Mutations in a minibinder against a Methanocorpusculum DUF5640 protein

The target was a DUF5640 domain-containing protein from Methanocorpusculum.

Target sequence: MTSKTDEIVGTWHADQEYYDHGTYFNLKYVFALDGTVTEFWYDVNDGTLQKQFDLIWEKDSDGEYTLNDGKDFRKYTISNDNLCDVDFSLYYHRG

Starting minibinder: SELLKEIRKKIEKLIEKAEKKEGINRKKGLKALKEMVKGMTPEETAHFYAPYRELLDLIRKLP

The two are predicted to dock like this:
Amino acid sequence: MTSKTDEIVGTWHADQEYYDHGTYFNLKYVFALDGTVTEFWYDVNDGTLQKQFDLIWEKDSDGEYTLNDGKDFRKYTISNDNLCDVDFSLYYHRG
Amino acid sequence: SELLKEIRKKIEKLIEKAEKKEGINRKKGLKALKEMVKGMTPEETAHFYAPYRELLDLIRKLP
Repeated sequence: MTSKTDEIVGTWHADQEYYDHGTYFNLKYVFALDGTVTEFWYDVNDGTLQKQFDLIWEKDSDGEYTLNDGKDFRKYTISNDNLCDVDFSLYYHRG
Repeated sequence: SELLKEIRKKIEKLIEKAEKKEGINRKKGLKALKEMVKGMTPEETAHFYAPYRELLDLIRKLP
């Protein structure tokens, strides 16, 4: 039995395609119980991985989280089984 | 679309101001970015996410 001790642990896929320099991307987050997060950017057209970033997450309170990307803190919330990047009002669903 | 081109040009102009540290400070820059994001749909915001992150990083370095 694998214990999943927090709502945020697991895989999340962005509801919106993200644009950067002429290319659209599908974003995926993988949150691990050990406090790590991996952010993947896949090319929408051919499905190949183009960018990968390593972040750290911490729980601030029930349903509220802070991600640290090494430069800045990002506020994320979970409500109704949707993950939200608060600064940009962008949503992610479980996958 | 023409709306996306207008938004892109506005972001690029703010990036230029932040890079040159002219006509903008951290407080005004953060307010301008917040107002811009608030007025957009999620699709539009995701379209400009990368340049928004760049602009935010530049603004946070301003006095």

Every structure and every effect on binding described here was computed by a model, and none was measured.

Round 1 tried Thr45Ile, in the binder's third helix, and it came out behind the starting design in the prediction. The threonine had rested against the target's Phe88 and Leu90, and with isoleucine the model could not place the binder with confidence. A greasier side chain might seem to suit such neighbours, but its extra bulk or missing hydroxyl may have mattered more. The starting design remained the parent sequence, the best so far and the base for the next mutation.

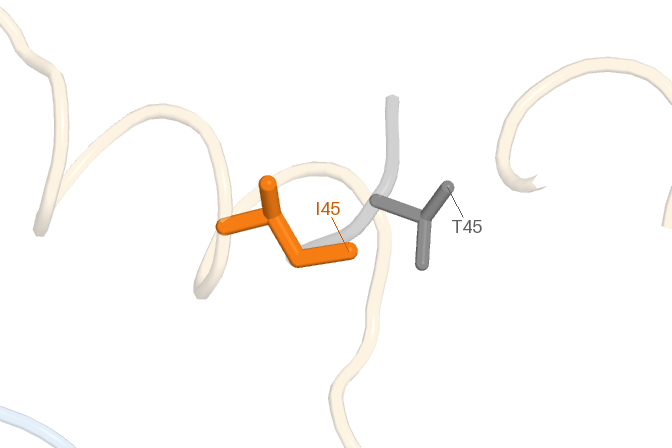
Thr45Ile is shown with the old binder laid onto the new pose, the old side chain gray and the new one orange, while target residues, otherwise blue, are too distant to be drawn. Only one of the repeated predictions is pictured each time, with dashes for its possible hydrogen bonds; the text follows the consensus of the predictions, so the two can differ.

In round 2, Pro42Asp made predicted binding weaker. The proline had lain against Gln16 in a target loop, and the mutant had no dependable placement. That contact alone did not explain the loss.

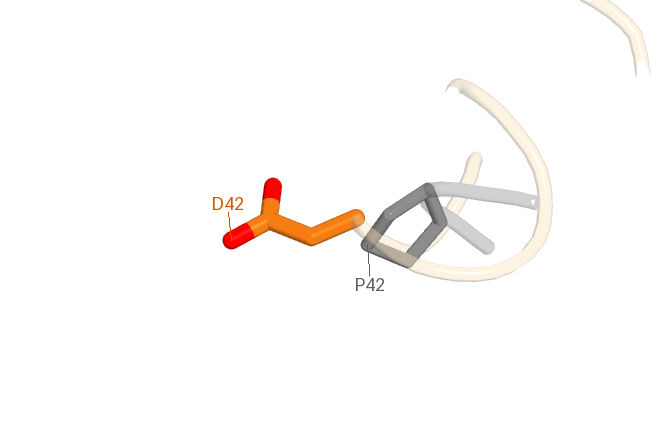
Pro42Asp is shown with the old binder laid onto the new pose and no target residue in range.

Round 3 brought Thr45Met, and the predicted effect was negative. The threonine's fit against the target's Phe88 and Leu90 gave way to an uncertain complex. Methionine is flexible and unbranched, so the earlier trouble was probably not peculiar to isoleucine's shape.

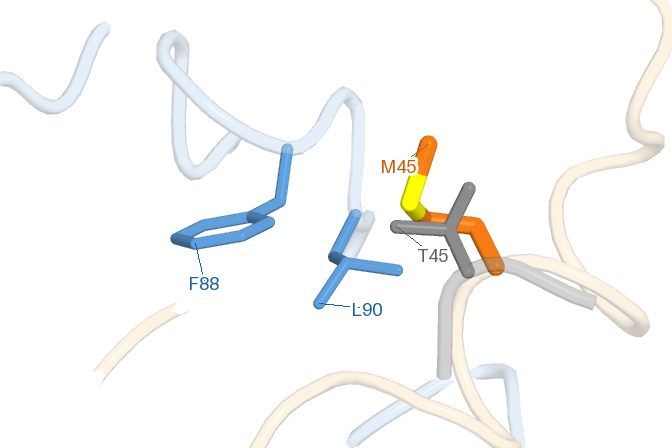
Thr45Met is shown with the target's Phe88 and Leu90.

With His47Ile in round 4, the design was less likely to bind, by the model. The histidine had touched the target's Tyr19 and Tyr24 and made a hydrogen bond to the latter. Isoleucine has neither a ring nor a polar group, which may be why the binder's position became unclear.

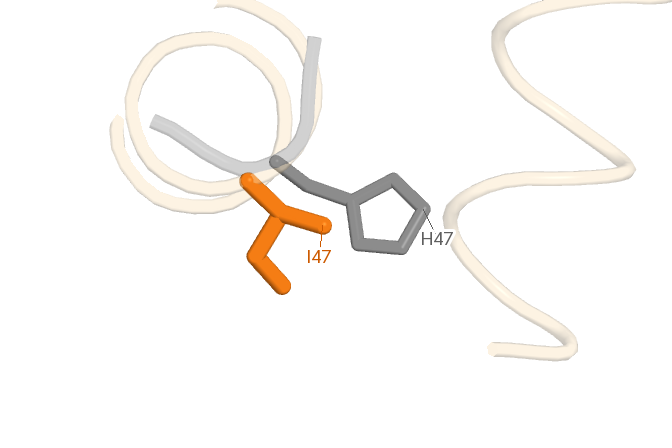
His47Ile is shown with the old binder overlaid on the new pose and no target residue nearby.

Round 5 tested Asp57Arg, which came out far ahead in the prediction. The aspartate had formed a salt bridge with the target's Lys71, but it also sat near the like charge of Asp72 in the same loop. Arginine gave up that bridge and settled against Asp72, while the binder's Arg60 lost its own packing there. Putting a positive charge in place of a negative one beside this acidic residue probably outweighed those losses. The mutant became the parent sequence.

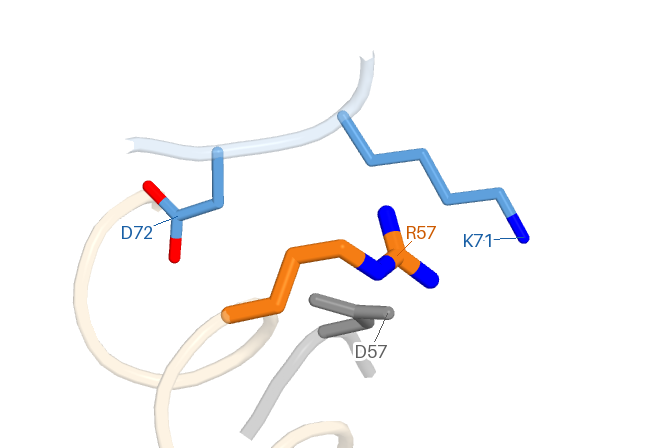
Asp57Arg is shown with the target's Lys71 and Asp72.

His47Ala, in round 6, was predicted to diminish binding sharply. In the parent sequence, the histidine leaned on the target's Tyr19 and hydrogen-bonded to its Tyr24. With only a methyl group left, no reliable complex emerged, suggesting that the ring did more than occupy space.

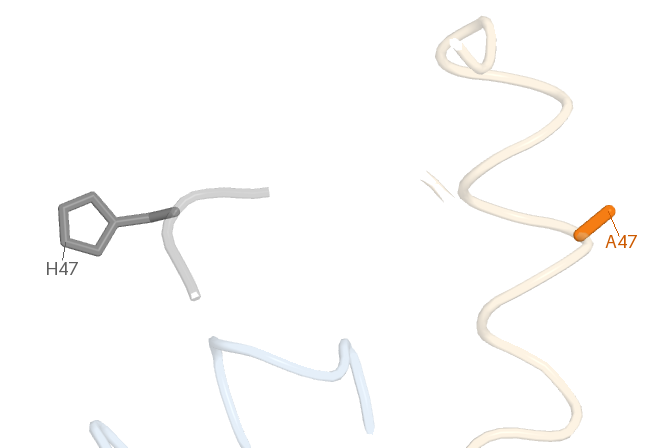
His47Ala is shown with the old binder laid onto the new pose and no target residue close enough to draw.

Round 7 repeated Thr45Ile, now with Arg57 in the binder, and predicted binding was much weaker. Losing the threonine beside the target's Phe88 and Leu90 again left the docking in doubt. The gain at position 57 apparently could not compensate.

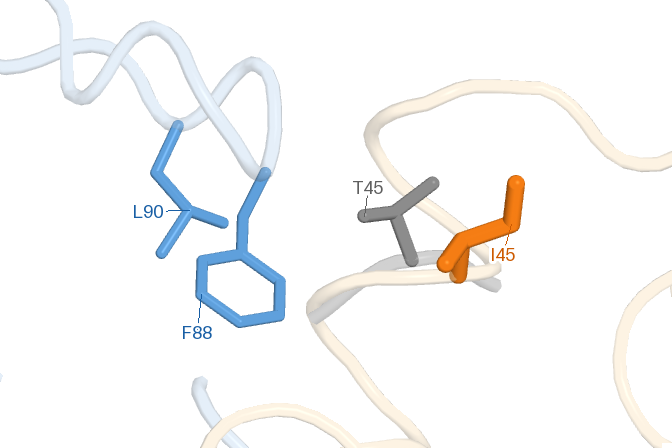
Thr45Ile is shown with the target's Phe88 and Leu90.

In round 8, Ala50Leu was predicted to boost binding. Alanine had only grazed the target's Asp20, whereas leucine lay against both Asp20 and Trp41 on the target's strands. The binder's His47 also regained its packing with the target's Tyr24, although a backbone hydrogen bond between binder Ala46 and target Tyr19 disappeared. The longer nonpolar side chain plausibly filled spare room and covered part of the tryptophan ring. Leu50 joined Arg57 in the parent sequence.

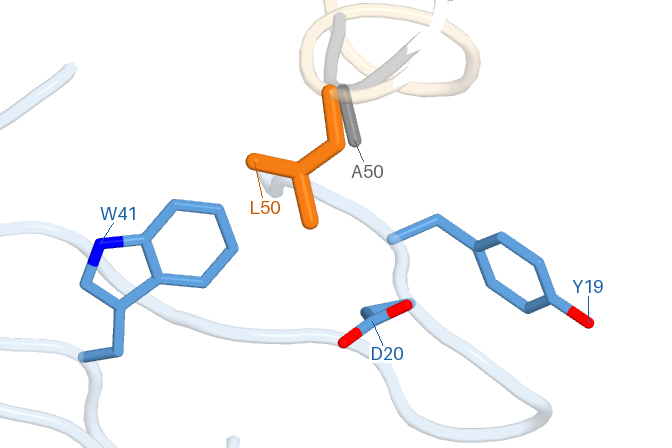
Ala50Leu is shown with the target's Tyr19, Asp20 and Trp41.

Round 9 introduced Thr45Leu, which fell far behind in the prediction. Where threonine had met the target's Phe88 and Leu90, leucine gave no trustworthy arrangement. Isoleucine, methionine and leucine are all larger than threonine and all lack its hydroxyl, so either size or polarity could have been responsible.

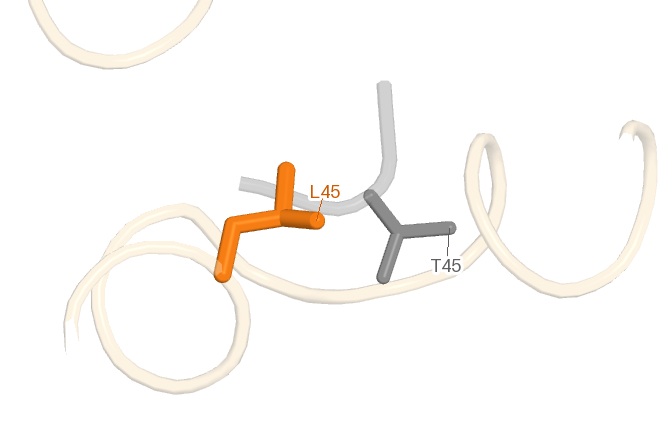
Thr45Leu is shown with the old binder overlaid on the new pose and no target residue in range.

Glu43Arg, in round 10, left predicted binding about the same. Both side chains merely brushed the target's Gln16. Reversing a charge probably mattered little at the fringe of the interface, and the parent sequence kept its glutamate.

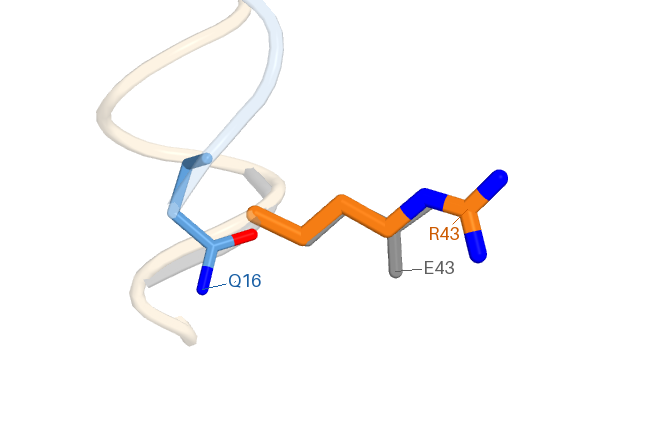
Glu43Arg is shown with the target's Gln16.

Round 11 tried Arg60Lys, and by the model the design was far less likely to bind. In the parent sequence, this arginine lay against the target's Asp72, formed salt bridges with its Asp72 and Asp87, and hydrogen-bonded to the backbone of its Phe73. Lysine kept the charge, yet the binder's placement became uncertain. Arginine's broad, flat guanidinium group can engage several partners at once, which lysine's single amino group presumably could not match.

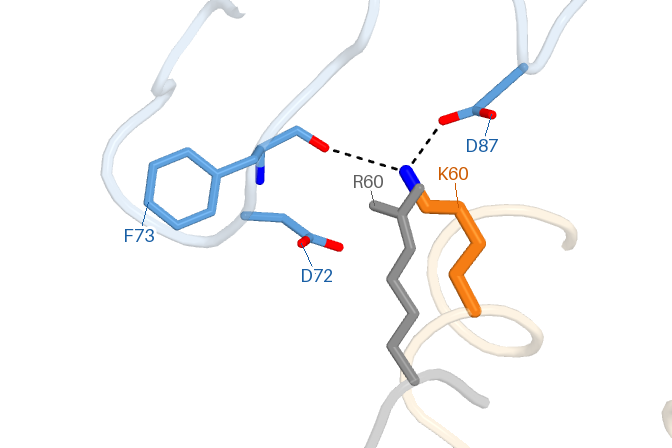
Arg60Lys is shown with the target's Asp72, Phe73 and Asp87.

For Leu56Phe in round 12, the predicted effect was strongly negative. Leucine had nestled against Asp87 and Phe88 in a target loop, and phenylalanine kept only the contact with Phe88. The binder shifted, and its His47 no longer packed against the target's Tyr24. The ring may have been too bulky to fit without disturbing the rest of the helix's contacts.

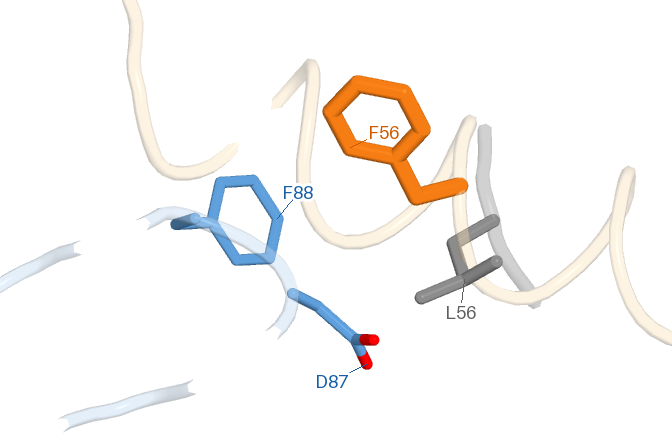
Leu56Phe is shown with the target's Asp87 and Phe88.

Round 13 tested Leu56Ile, and predicted binding was weaker. Isoleucine held on to the target's Asp87 but lost its Phe88, and a new contact between binder Ala46 and target Leu90 did not make up the difference. Because isoleucine matches leucine in size but branches nearer the backbone, shape seemed to matter here as well as bulk.

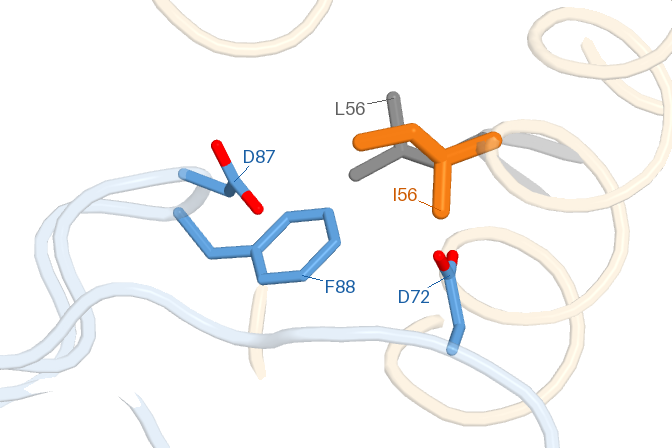
Leu56Ile is shown with the target's Asp72, Asp87 and Phe88.

Round 14 returned to Pro42Asp, which came out roughly level with the parent sequence in the prediction. Aspartate touched the target's Gln16 as proline had. Meanwhile, binder Ala46 gained contact with target Leu90, and binder Thr45 lost contact with target Phe88. Perhaps a binder carrying Leu50 and Arg57 could absorb a change that the starting design could not. The mutation was not carried forward.

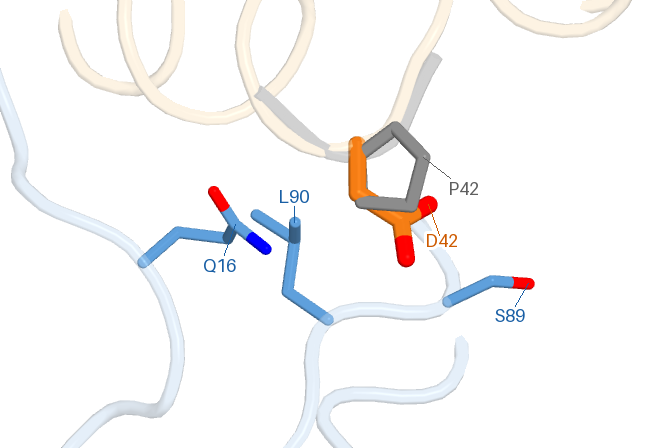
Pro42Asp is shown with the target's Gln16, Ser89 and Leu90.

In round 15, Tyr49Met was predicted to diminish binding greatly. The tyrosine had sat among the target's Tyr18, Phe88 and Leu90 while hydrogen-bonding to its Arg74. With methionine, the model found no convincing way to seat the binder. Nonpolar character alone was apparently a poor substitute for a broad ring with a polar tip.

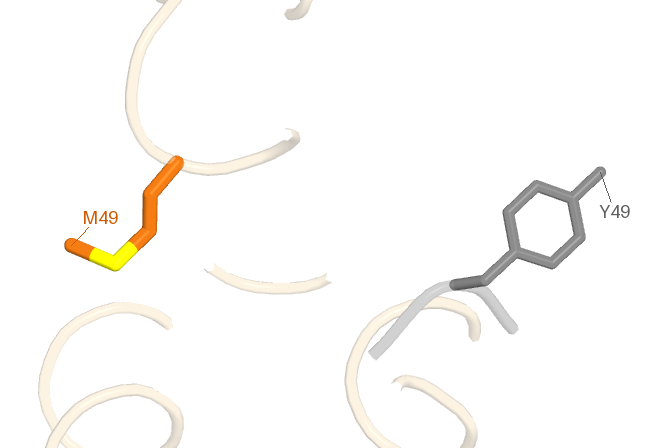
Tyr49Met is shown with the old binder laid onto the new pose and no target residue nearby.

His47Asn followed in round 16 and came out far behind in the prediction. Histidine's contacts with the target's Tyr19 and Tyr24, including the hydrogen bond to Tyr24, gave way to an ill-defined complex. Asparagine can also form hydrogen bonds, so histidine's ring and reach were probably part of what this site required.

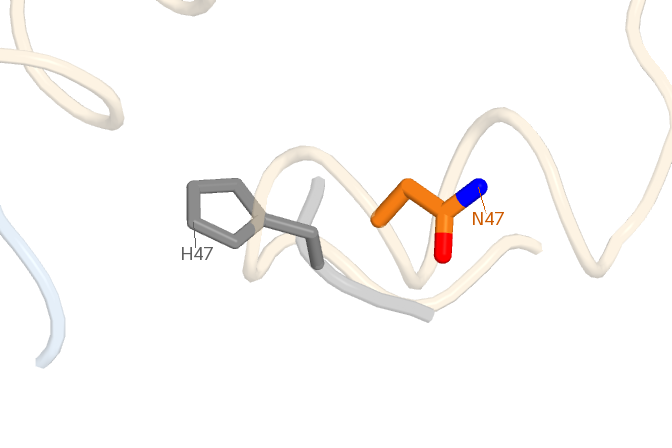
His47Asn is shown with the old binder overlaid on the new pose and no target residue close enough to draw.

Round 17 brought Glu43Asn, with essentially no change in predicted binding. Asparagine, like glutamate, only skimmed the target's Gln16. Negative, positive and neutral side chains had now fared alike, as one would expect of a position contributing little. The parent sequence stayed as it was.

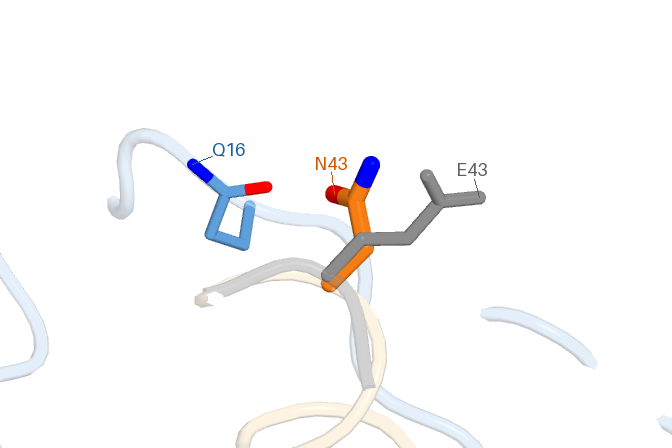
Glu43Asn is shown with the target's Gln16.

With Arg60Tyr in round 18, predicted binding was far weaker. The mutation removed the arginine that had linked the target's Asp72, Asp87 and Phe73 backbone, and the model was unsure where the binder belonged. Uncharged tyrosine cannot form those salt bridges. Taken with the lysine result, this suggested that the site needed both arginine's charge and its geometry.

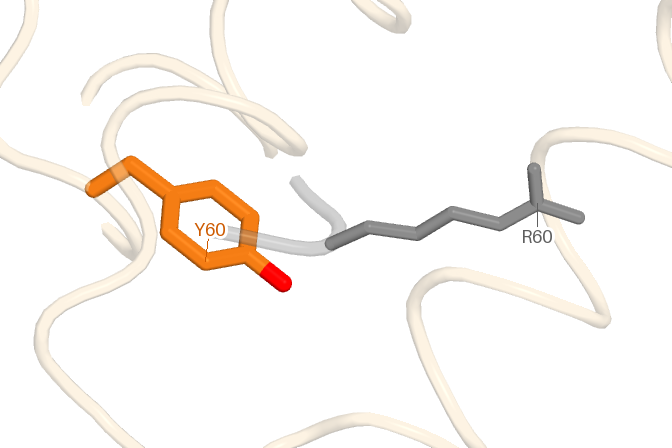
Arg60Tyr is shown with the old binder laid onto the new pose and no target residue in range.

Round 19 tried Tyr49Val, leaving the design much less likely to bind, by the model. Tyrosine had engaged the target's Tyr18, Arg74, Phe88 and Leu90, whereas valine made no consistent contact with the target, and the binder moved. Valine was probably too short to span the site, and like methionine it lacked both the ring and the hydroxyl.

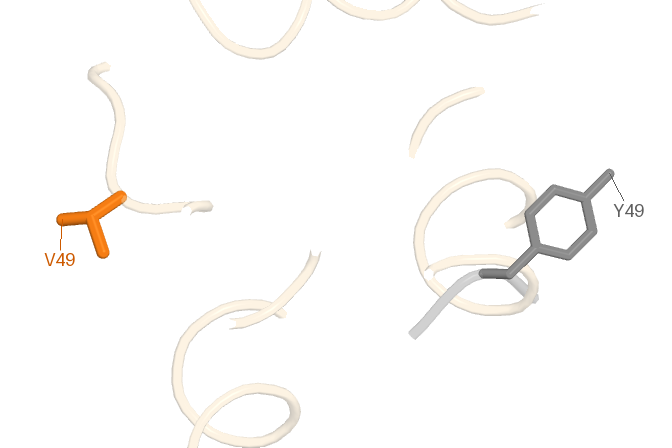
Tyr49Val is shown with the old binder overlaid on the new pose and no target residue nearby.

The best design in the series was therefore Ala50Leu + Asp57Arg. It came out far ahead of the starting design in the prediction, with a confidently modelled interface.

Final sequence: SELLKEIRKKIEKLIEKAEKKEGINRKKGLKALKEMVKGMTPEETAHFYLPYRELLRLIRKLP

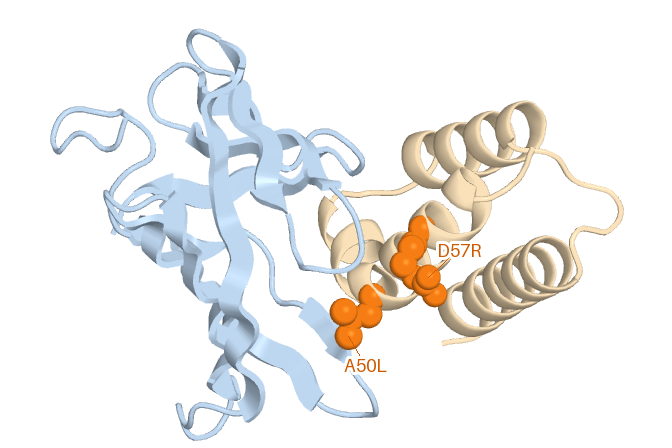
The whole final complex is shown with the target pale blue, the binder pale orange, and the side chains from Ala50Leu + Asp57Arg as orange spheres.

So what did this target want from a binder? The predictions favored an interface carried by the third helix, with one stretch meeting the target's aromatic and nonpolar residues. There they preferred a small threonine at binder position 45, against target Phe88 and Leu90, and a hydrogen-bonding histidine ring at 47, beside target Tyr19 and Tyr24. They also favored tyrosine at 49, combining broad packing with a hydrogen bond to target Arg74, and leucine at 50, long enough to reach target Trp41.

Farther along the helix, facing the target's acidic loop residues, the predictions favored leucine at 56 against target Asp87 and Phe88, arginine at 57 beside target Asp72, and arginine at 60 bridging both aspartates. The binder's Arg53 also formed salt bridges with target Asp85 and Asp87, though it was never varied. Binder position 43 accepted both replacements tried, while 42 tolerated aspartate only in the later parent sequence.

The choices to avoid, by the model, were larger nonpolar side chains at binder position 45, loss of the polar rings at 47 and 49, a bulkier or differently branched residue at 56, a negative charge at 57, and replacement of the arginine at 60, even by lysine.